Design review of a nanobody against a Brachyspira nucleotidyltransferase domain protein

The target was a polymerase beta nucleotidyltransferase domain-containing protein from Brachyspira.

Target sequence, possibly a single domain: MLDEKIKEGIKNICSSYENIEHVILFGSRAMDREKYNSDIDLAVIGKFDLLFCERLKEELSELPTLLKFDVISYNDIENQELINDIKNHGKIIYKK

Starting nanobody, numbered sequentially along the chain: QLQLQESGPGLVKPSETLSLTCTVSGGSISDGDYFWSWIRQPPGKGLEWIGHILYSYVTSYNPSLKNRVTISVDTSKNQFSLKLSSVTAADTAVYYCARSGLLYTEYDSRGQGTLVTVSS

This is the structural model for those sequences.
């Protein structure tokens, strides 16, 4: 799962963007299978230009943590197995 | 009580466009906590997700249908619609509109379904 201070940092950054509707934690941390150094995998829901997820990832990287962020646009996922994994195991950590 | 009702033609000719409308009552299609989905069940087969919409603008489609499918919303009528172009006999199915939460694959509300037959 995700440390509460990191979660609050994510929420604070995302709240500055009107085009983010929801943020979903997925991957090993959402399934409680993470190692201590596992990445933080985020799927964002909203309407985004091509580079938005990379810009958000860079901003999140400034949080006081050594963990790496992976940010994807939920709406642009083409891999059905990933979509199903997010739907079945994801956790909403931010709602606008 | 939330209710969903499919409407549209039950017979569509090959190569034409299948067009269906889902009328929602007892809830709002603008509710951002829900996906509003189209699904179908071909005869003797399992359910196939077609696509969904959130907030009238966040649309996702089944990749196998992506080039032929459009889902749209009319918020003034509390309706959402499916258009599936260039149909063939393989598109014959019972079509359902449905609601689900953002994280569940199970639908918490579903219409009764409407059979659409693609035939000459």
């Amino acid at each position: 799962m995700l440390d509460e201070k990191i979660k609050e940092g994510i929420k604070n950054i995302c709240s500055s963007y009107e085009n983010i509707e929801h943020v979903i934690l997925f991957g090993s941390r959402a399934m409680d299978r993470e190692k201590y150094n596992s990445d933080i995998d985020l799927a964002v829901i909203g309407k985004f230009d091509l580079l938005f997820c990379e810009r958000l990832k860079e901003e999140l990287s400034e949080l006081p943590t050594l963990l790496k962020f992976d940010v994807i646009s939920y709406n642009d996922i083409e891999n059905q197995e990933l979509i199903n994994d997010i739907k079945n195991h994801g956790k909403i950590i931010y709602k606008k | 009580q939330l209710q969903l009702q499919e409407s549209g033609p039950g017979l569509v000719k090959p190569s034409e466009t299948l067009s269906l409308t889902c009328t929602v009552s007892g809830g709002s299609i603008s509710d951002g906590d829900y996906f509003w989905s189209w699904i179908r069940q071909p005869p003797g087969k399992g359910l196939e997700w077609i696509g969904h919409i959130l907030y009238s603008y966040v649309t996702s489609y089944n990749p196998s249908l992506k080039n032929r499918v459009t889902i749209s919303v009319d918020t003034s009528k509390n309706q959402f619609s499916l258009k599936l172009s260039s149909v063939t006999a393989a598109d014959t199915a019972v079509y359902y509109c449905a609601r689900s939460g953002l994280l569940y694959t199970e639908y918490d509300s579903r219409g009764q379904g409407t059979l659409v037959t693609v035939s000459s």

Every structure and binding outcome here was computed, and none was measured.

Adding V58I to the binder left predicted binding about the same. This CDR2 position lay against the target's Gly46 and Asn75 with either side chain, so the extra carbon of isoleucine found no new partner. The starting design remained the incumbent.

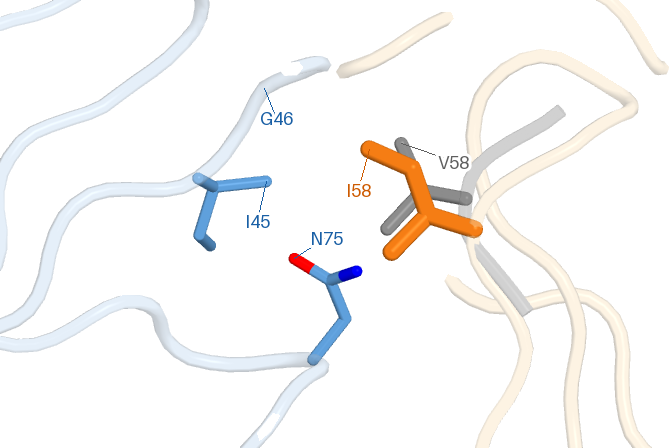
V58I beside target Ile45, Gly46 and Asn75, with the old side chain gray, the new one orange and target residues blue. Throughout, dashed lines are the polar contacts of just the one model drawn; the text counts only contacts that most of the models share.

With Y55R and L103Q, the binder was predicted to hold the target less firmly. Tyr55 in CDR2 had rested on the target's Glu21 and His22, and Leu103 in CDR3 on its Ile24, Lys87, Gly90 and Ile92. The variant could not be placed reliably. Polar glutamine may have suited those isoleucines poorly, but either change could have caused the loss.

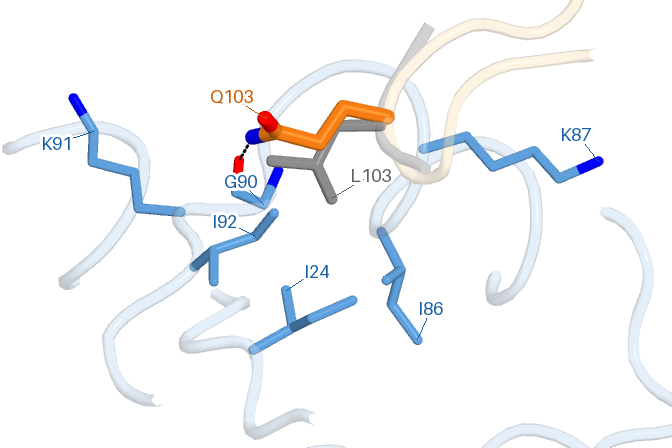
L103Q with target Ile24, Lys87, Gly90 and Ile92.

For the Y55F variant, predicted affinity stayed about level with the incumbent, which was retained. Phenylalanine met the target's Glu21 and His22 as tyrosine had, suggesting that the tyrosine hydroxyl contributed little.

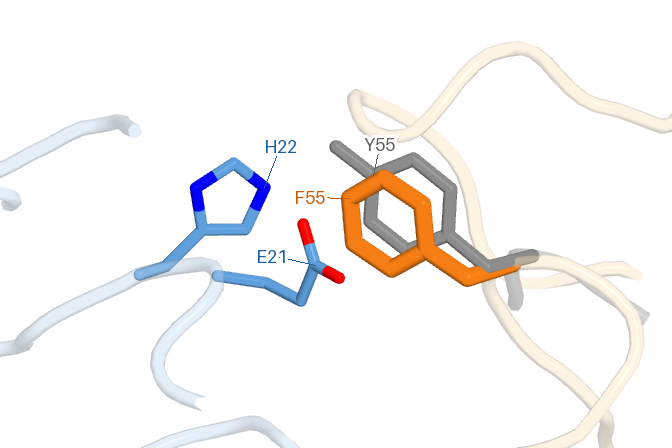
Y55F with target Glu21 and His22.

Introducing L103P was predicted to weaken binding. No dependable model of the complex emerged, leaving the cause uncertain. Proline has less reach than leucine and restricts the backbone, and either property could have spoiled the fit against the target's Ile24 and Ile92.

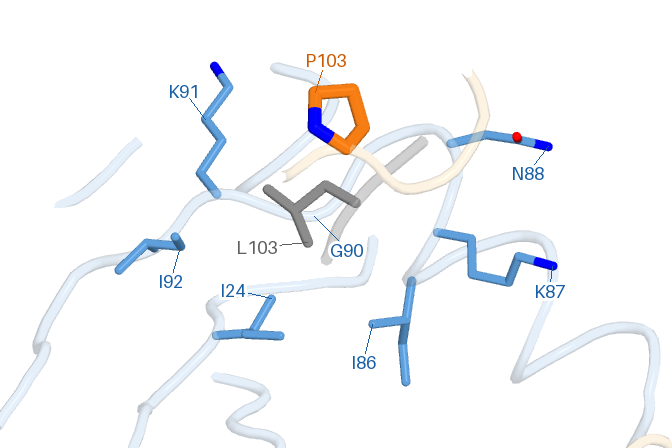
L103P with target Ile24, Lys87, Gly90 and Ile92.

With Y104G, the modelled binder held the target more firmly. Tyr104 in CDR3 had only grazed Lys87, in a target helix, whereas Gly104 formed a backbone-to-backbone hydrogen bond with it. The binder's Thr105 lost its packing against that lysine. Glycine allows backbone angles that other residues disfavor, which may have let the loop settle against the helix. This design became the incumbent.

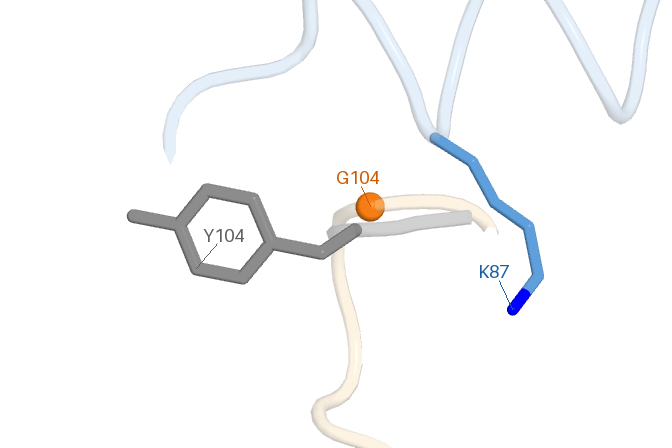
Y104G with target Lys87.

For the variant combining F35R and L54V, predicted affinity fell sharply. Phe35 in CDR1 had packed against the target's Tyr74, while Leu54 in CDR2 had only brushed its His22 and Ile45. Replacing an aromatic contact with a charged side chain was a plausible cause, but the variant's placement was uncertain and neither change was tested alone.

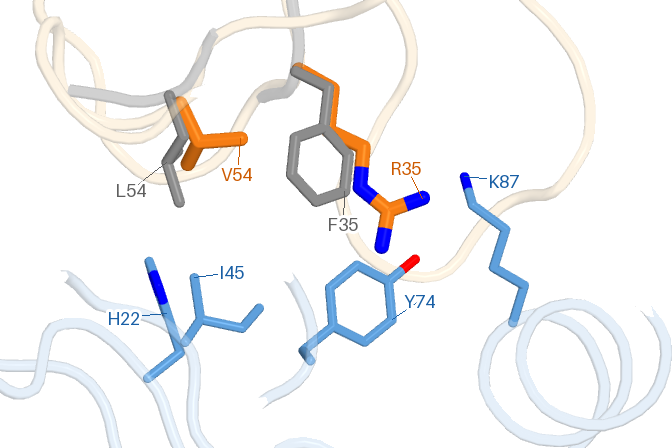
F35R and L54V laid onto the earlier design's pose, with target His22, Ile45, Tyr74 and Lys87.

Adding L54N and V58N made predicted binding much weaker. Both changes put polar amides in place of hydrophobic CDR2 side chains, Leu54 near the target's Ile45 and Val58 against its Gly46 and Asn75. Amides are costly to bury without hydrogen-bond partners, although there was no trustworthy structure to confirm that explanation.

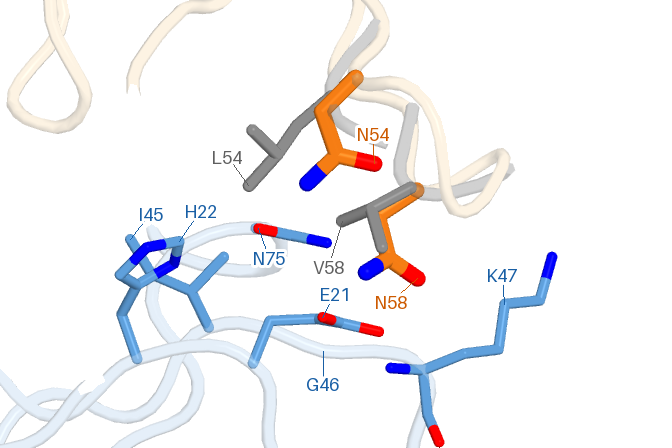
L54N and V58N laid onto the earlier design's pose, with target His22, Ile45, Gly46 and Asn75.

With D33Y and L103E, the binder was expected to hold the target far less firmly. The first change removed the CDR1 aspartate that formed a salt bridge with the target's Lys95. The second put a charge where leucine had met the target's Ile24, Gly90 and Ile92. Either could have hurt, and the variant's binding mode was unresolved.

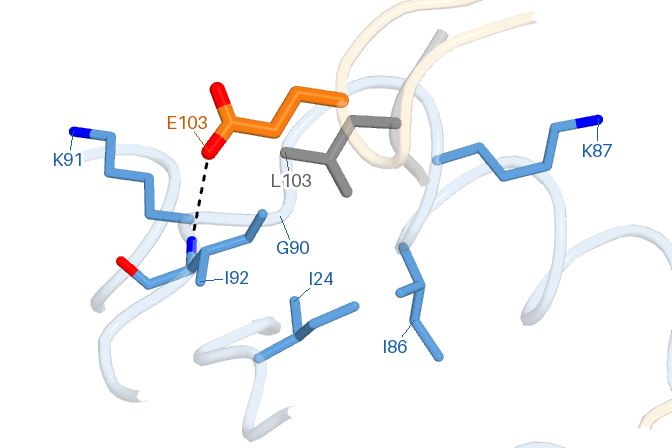
L103E with target Ile24, Gly90 and Ile92.

For the L103F variant, computed affinity fell relative to the incumbent. Phenylalanine kept leucine's contacts with the target's Ile24, Gly90 and Ile92 and also reached its Lys87, but the binder's neighboring Leu102 no longer packed against Ile92. The larger ring may have crowded its neighbor, implying that shape mattered here as well as hydrophobicity.

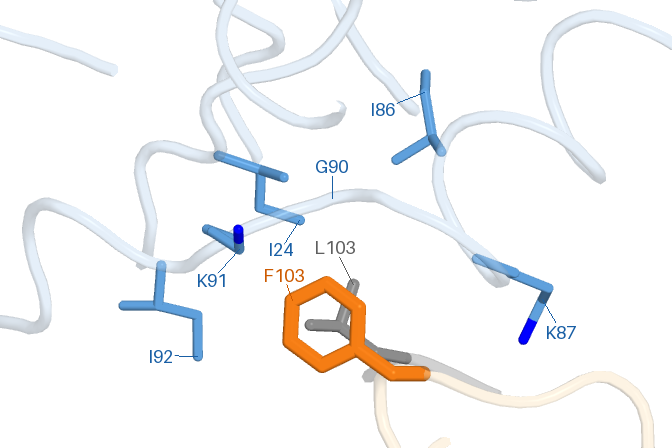
L103F with target Ile24, Lys87, Gly90 and Ile92.

Adding Y55S to the binder made predicted binding much tighter. Tyr55 had simply leaned on Glu21, in a target strand, whereas serine both touched it and formed a hydrogen bond with it. The binder's Leu54 also gained packing against Glu21, and its Ser60 against the target's Asn75. A short hydroxyl side chain probably suited the glutamate while letting CDR2 sit closer. This design, carrying Y55S and Y104G, became the incumbent.

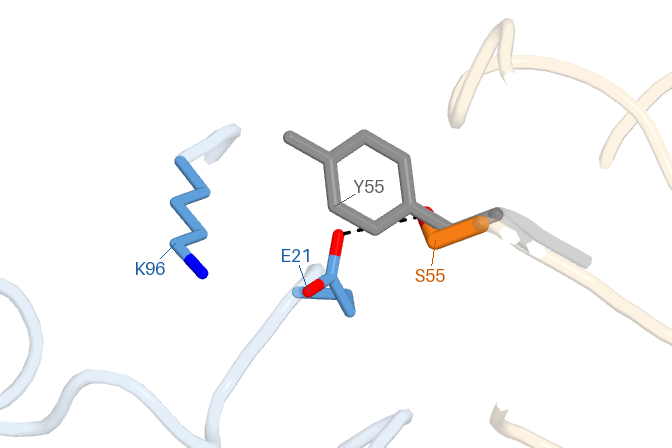
Y55S with target Glu21 and Lys96.

With S60K and L102I, the binder gripped the target more firmly in the prediction. Ser60 in CDR2 had hydrogen-bonded to the backbone of the target's Asn75. The longer lysine bonded instead to the target backbone at Tyr74 and Ile77, where carbonyl oxygens would suit its amino group, and lay along Tyr74 and Asn75. In CDR3, Ile102 kept leucine's packing against the target's His22 and Ile92 and added a hydrogen bond from its own backbone to the target's Lys87. The benefit could not be divided between the changes, and both passed into the new incumbent.

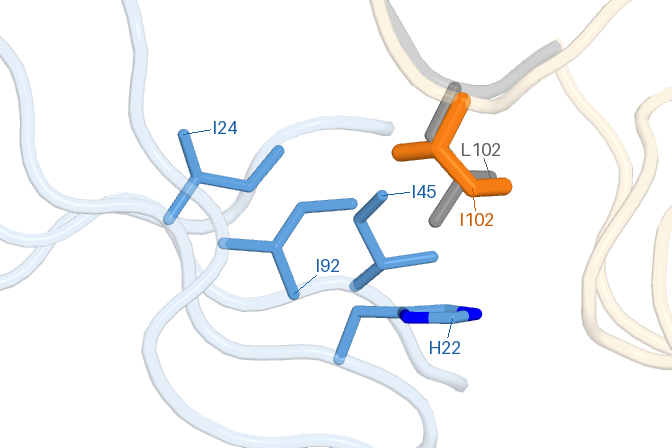
L102I with target His22, Ile24, Ile45 and Ile92.

For the D33L variant, predicted affinity stayed roughly level, and the change was not kept. Leucine traded the salt bridge with the target's Lys95 for packing against the same residue. Either the charge pair was worth little or contact with the lysine's hydrocarbon stem made up for it.

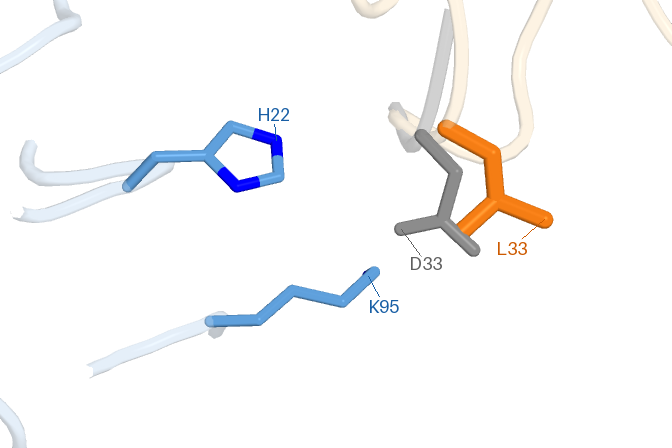
D33L with target His22 and Lys95.

Putting S55F into the binder was predicted to weaken binding. Phenylalanine rested against the target's Glu21 but could not replace serine's hydrogen bond, and the binder's Leu54 lost its packing there too. Both the added bulk and the missing hydroxyl probably counted.

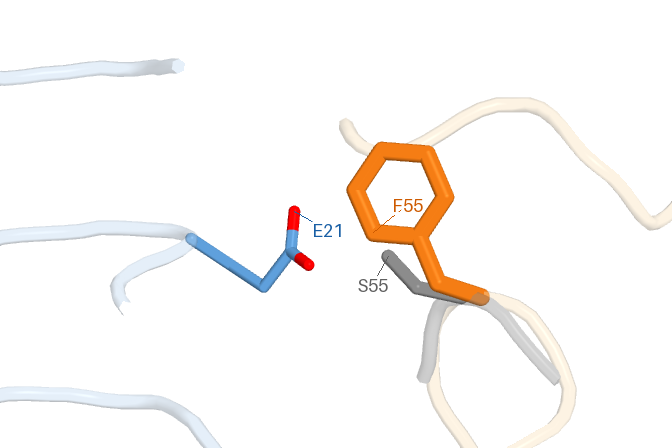
S55F with target Glu21.

With S55G and L103E, the modelled binder held the target far less firmly. Gly55 made no lasting contact in place of serine's bond to the target's Glu21. Leu103 had covered the target's Ile24, Gly90, Lys91 and Ile92, but glutamate kept only Ile92. The hydrogen bonds from binder Lys60 to target Tyr74 and from binder Ile102 to target Lys87 also disappeared. The disruption thus spread beyond the changed residues, though neither change's share was isolated.

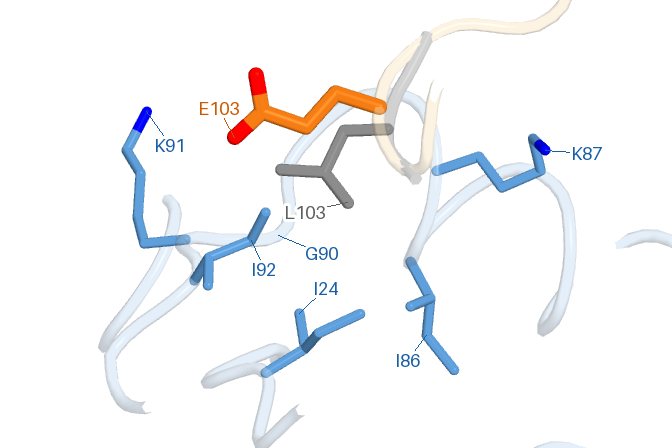
L103E with target Ile24, Gly90, Lys91 and Ile92.

For the S55Y variant, predicted affinity dropped below the incumbent's. The restored tyrosine only skimmed the target's Glu21, and the hydrogen bond was lost. A hydroxyl was apparently not enough when carried at the end of a long, rigid side chain.

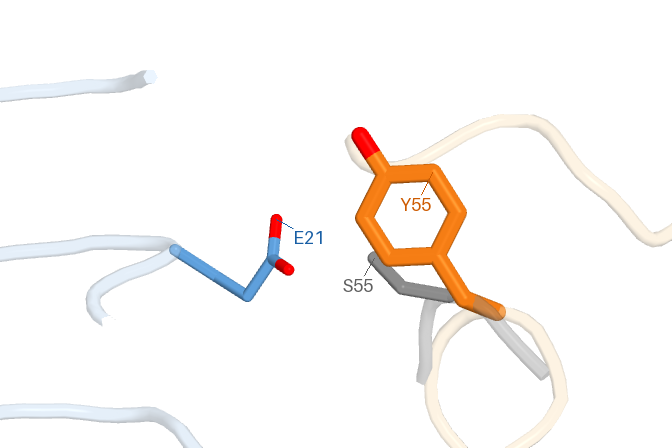
S55Y with target Glu21.

Adding L103P to this incumbent made computed binding much weaker. Proline still met the target's Ile24, Gly90 and Ile92, exchanging Lys91 for Ile86 and Lys87, and the binder's Thr105 regained contact with Lys87. However, the backbones of binder Ile102 and Gly104 lost their hydrogen bonds to that lysine. Proline probably bent CDR3 out of the shape those bonds required, at a cost the new packing did not repay.

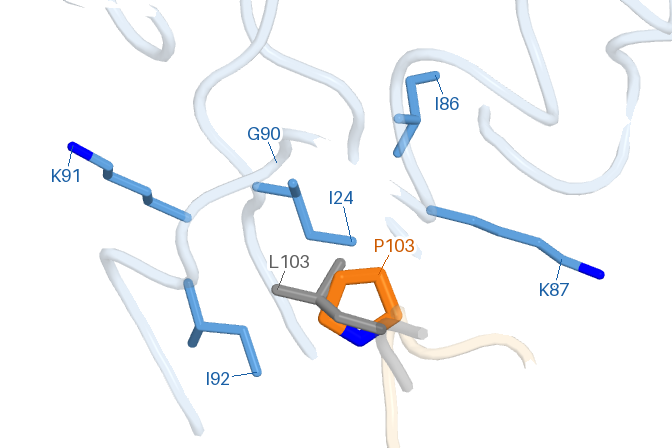
L103P with target Ile24, Ile86, Lys87, Gly90 and Ile92.

With L54F and L103P, the binder's predicted hold on the target was far looser. Leu54 had packed against the target's Glu21, but the model was too uncertain to show what phenylalanine did there. Since L103P alone had produced a large loss, this design said little about L54F.

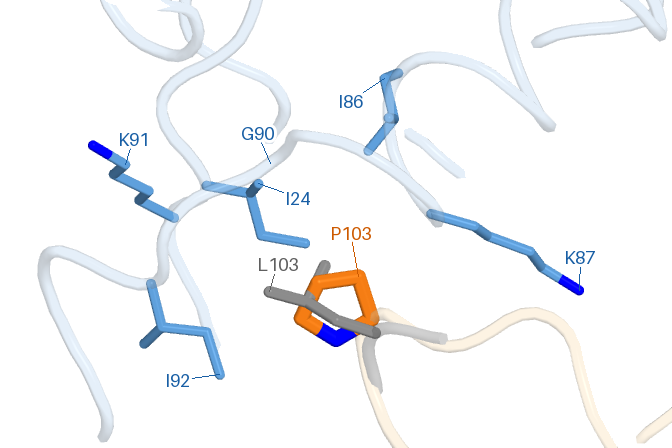
L103P with target Ile24, Gly90, Lys91 and Ile92.

For the T59N variant, expected affinity was about level with the incumbent. Thr59 in CDR2 had scarcely reached the target's Asn75, while asparagine formed a hydrogen bond to it through its own backbone. The contacts did not explain why that bond brought no clear gain, and the change was not kept.

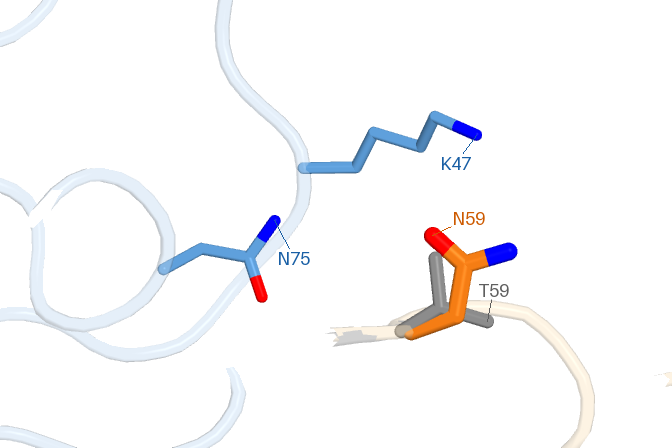
T59N with target Lys47 and Asn75.

The best design overall carried Y55S, S60K, L102I and Y104G. It was predicted to bind far more tightly than the start, and its interface was modelled with confidence.

Final sequence: QLQLQESGPGLVKPSETLSLTCTVSGGSISDGDYFWSWIRQPPGKGLEWIGHILSSYVTKYNPSLKNRVTISVDTSKNQFSLKLSSVTAADTAVYYCARSGILGTEYDSRGQGTLVTVSS

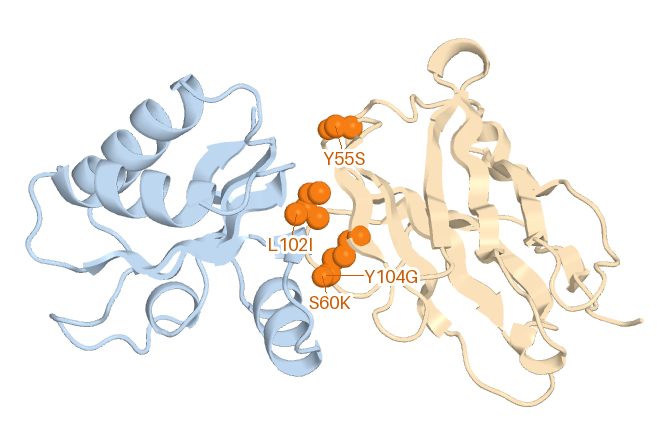
The whole final complex, with the target pale blue, the binder pale orange and the side chains that differ from the start as orange spheres.

Against this target, the predictions favored a CDR3 that laid aliphatic side chains on the target's strand residues His22, Ile24 and Ile92 while its backbone bonded to the target's Lys87. Leucine was the best residue tried at binder position 103, and glycine outperformed tyrosine at 104. In CDR2 they favored a small hydrogen-bond donor, serine, at 55, facing the target's Glu21. Lysine at binder position 60, reaching the target backbone at Tyr74 and Ile77, and isoleucine at 102 were supported only as a pair.

The best design also retained Phe35 against target Tyr74, Leu54 against target Glu21 and Val58 against target Gly46, although the case for keeping these hydrophobic rested on paired changes. Binder Tyr57, on the target's Glu21 and Lys47, and framework residues Pro63 and Lys66, on its Glu78, made contacts but were never varied. D33L, V58I and T59N were tolerated without predicted gain. The predictions argued against aromatic rings at binder position 55 and proline or phenylalanine at 103. Less directly, because other changes accompanied them, they also disfavored polar or charged side chains at 103.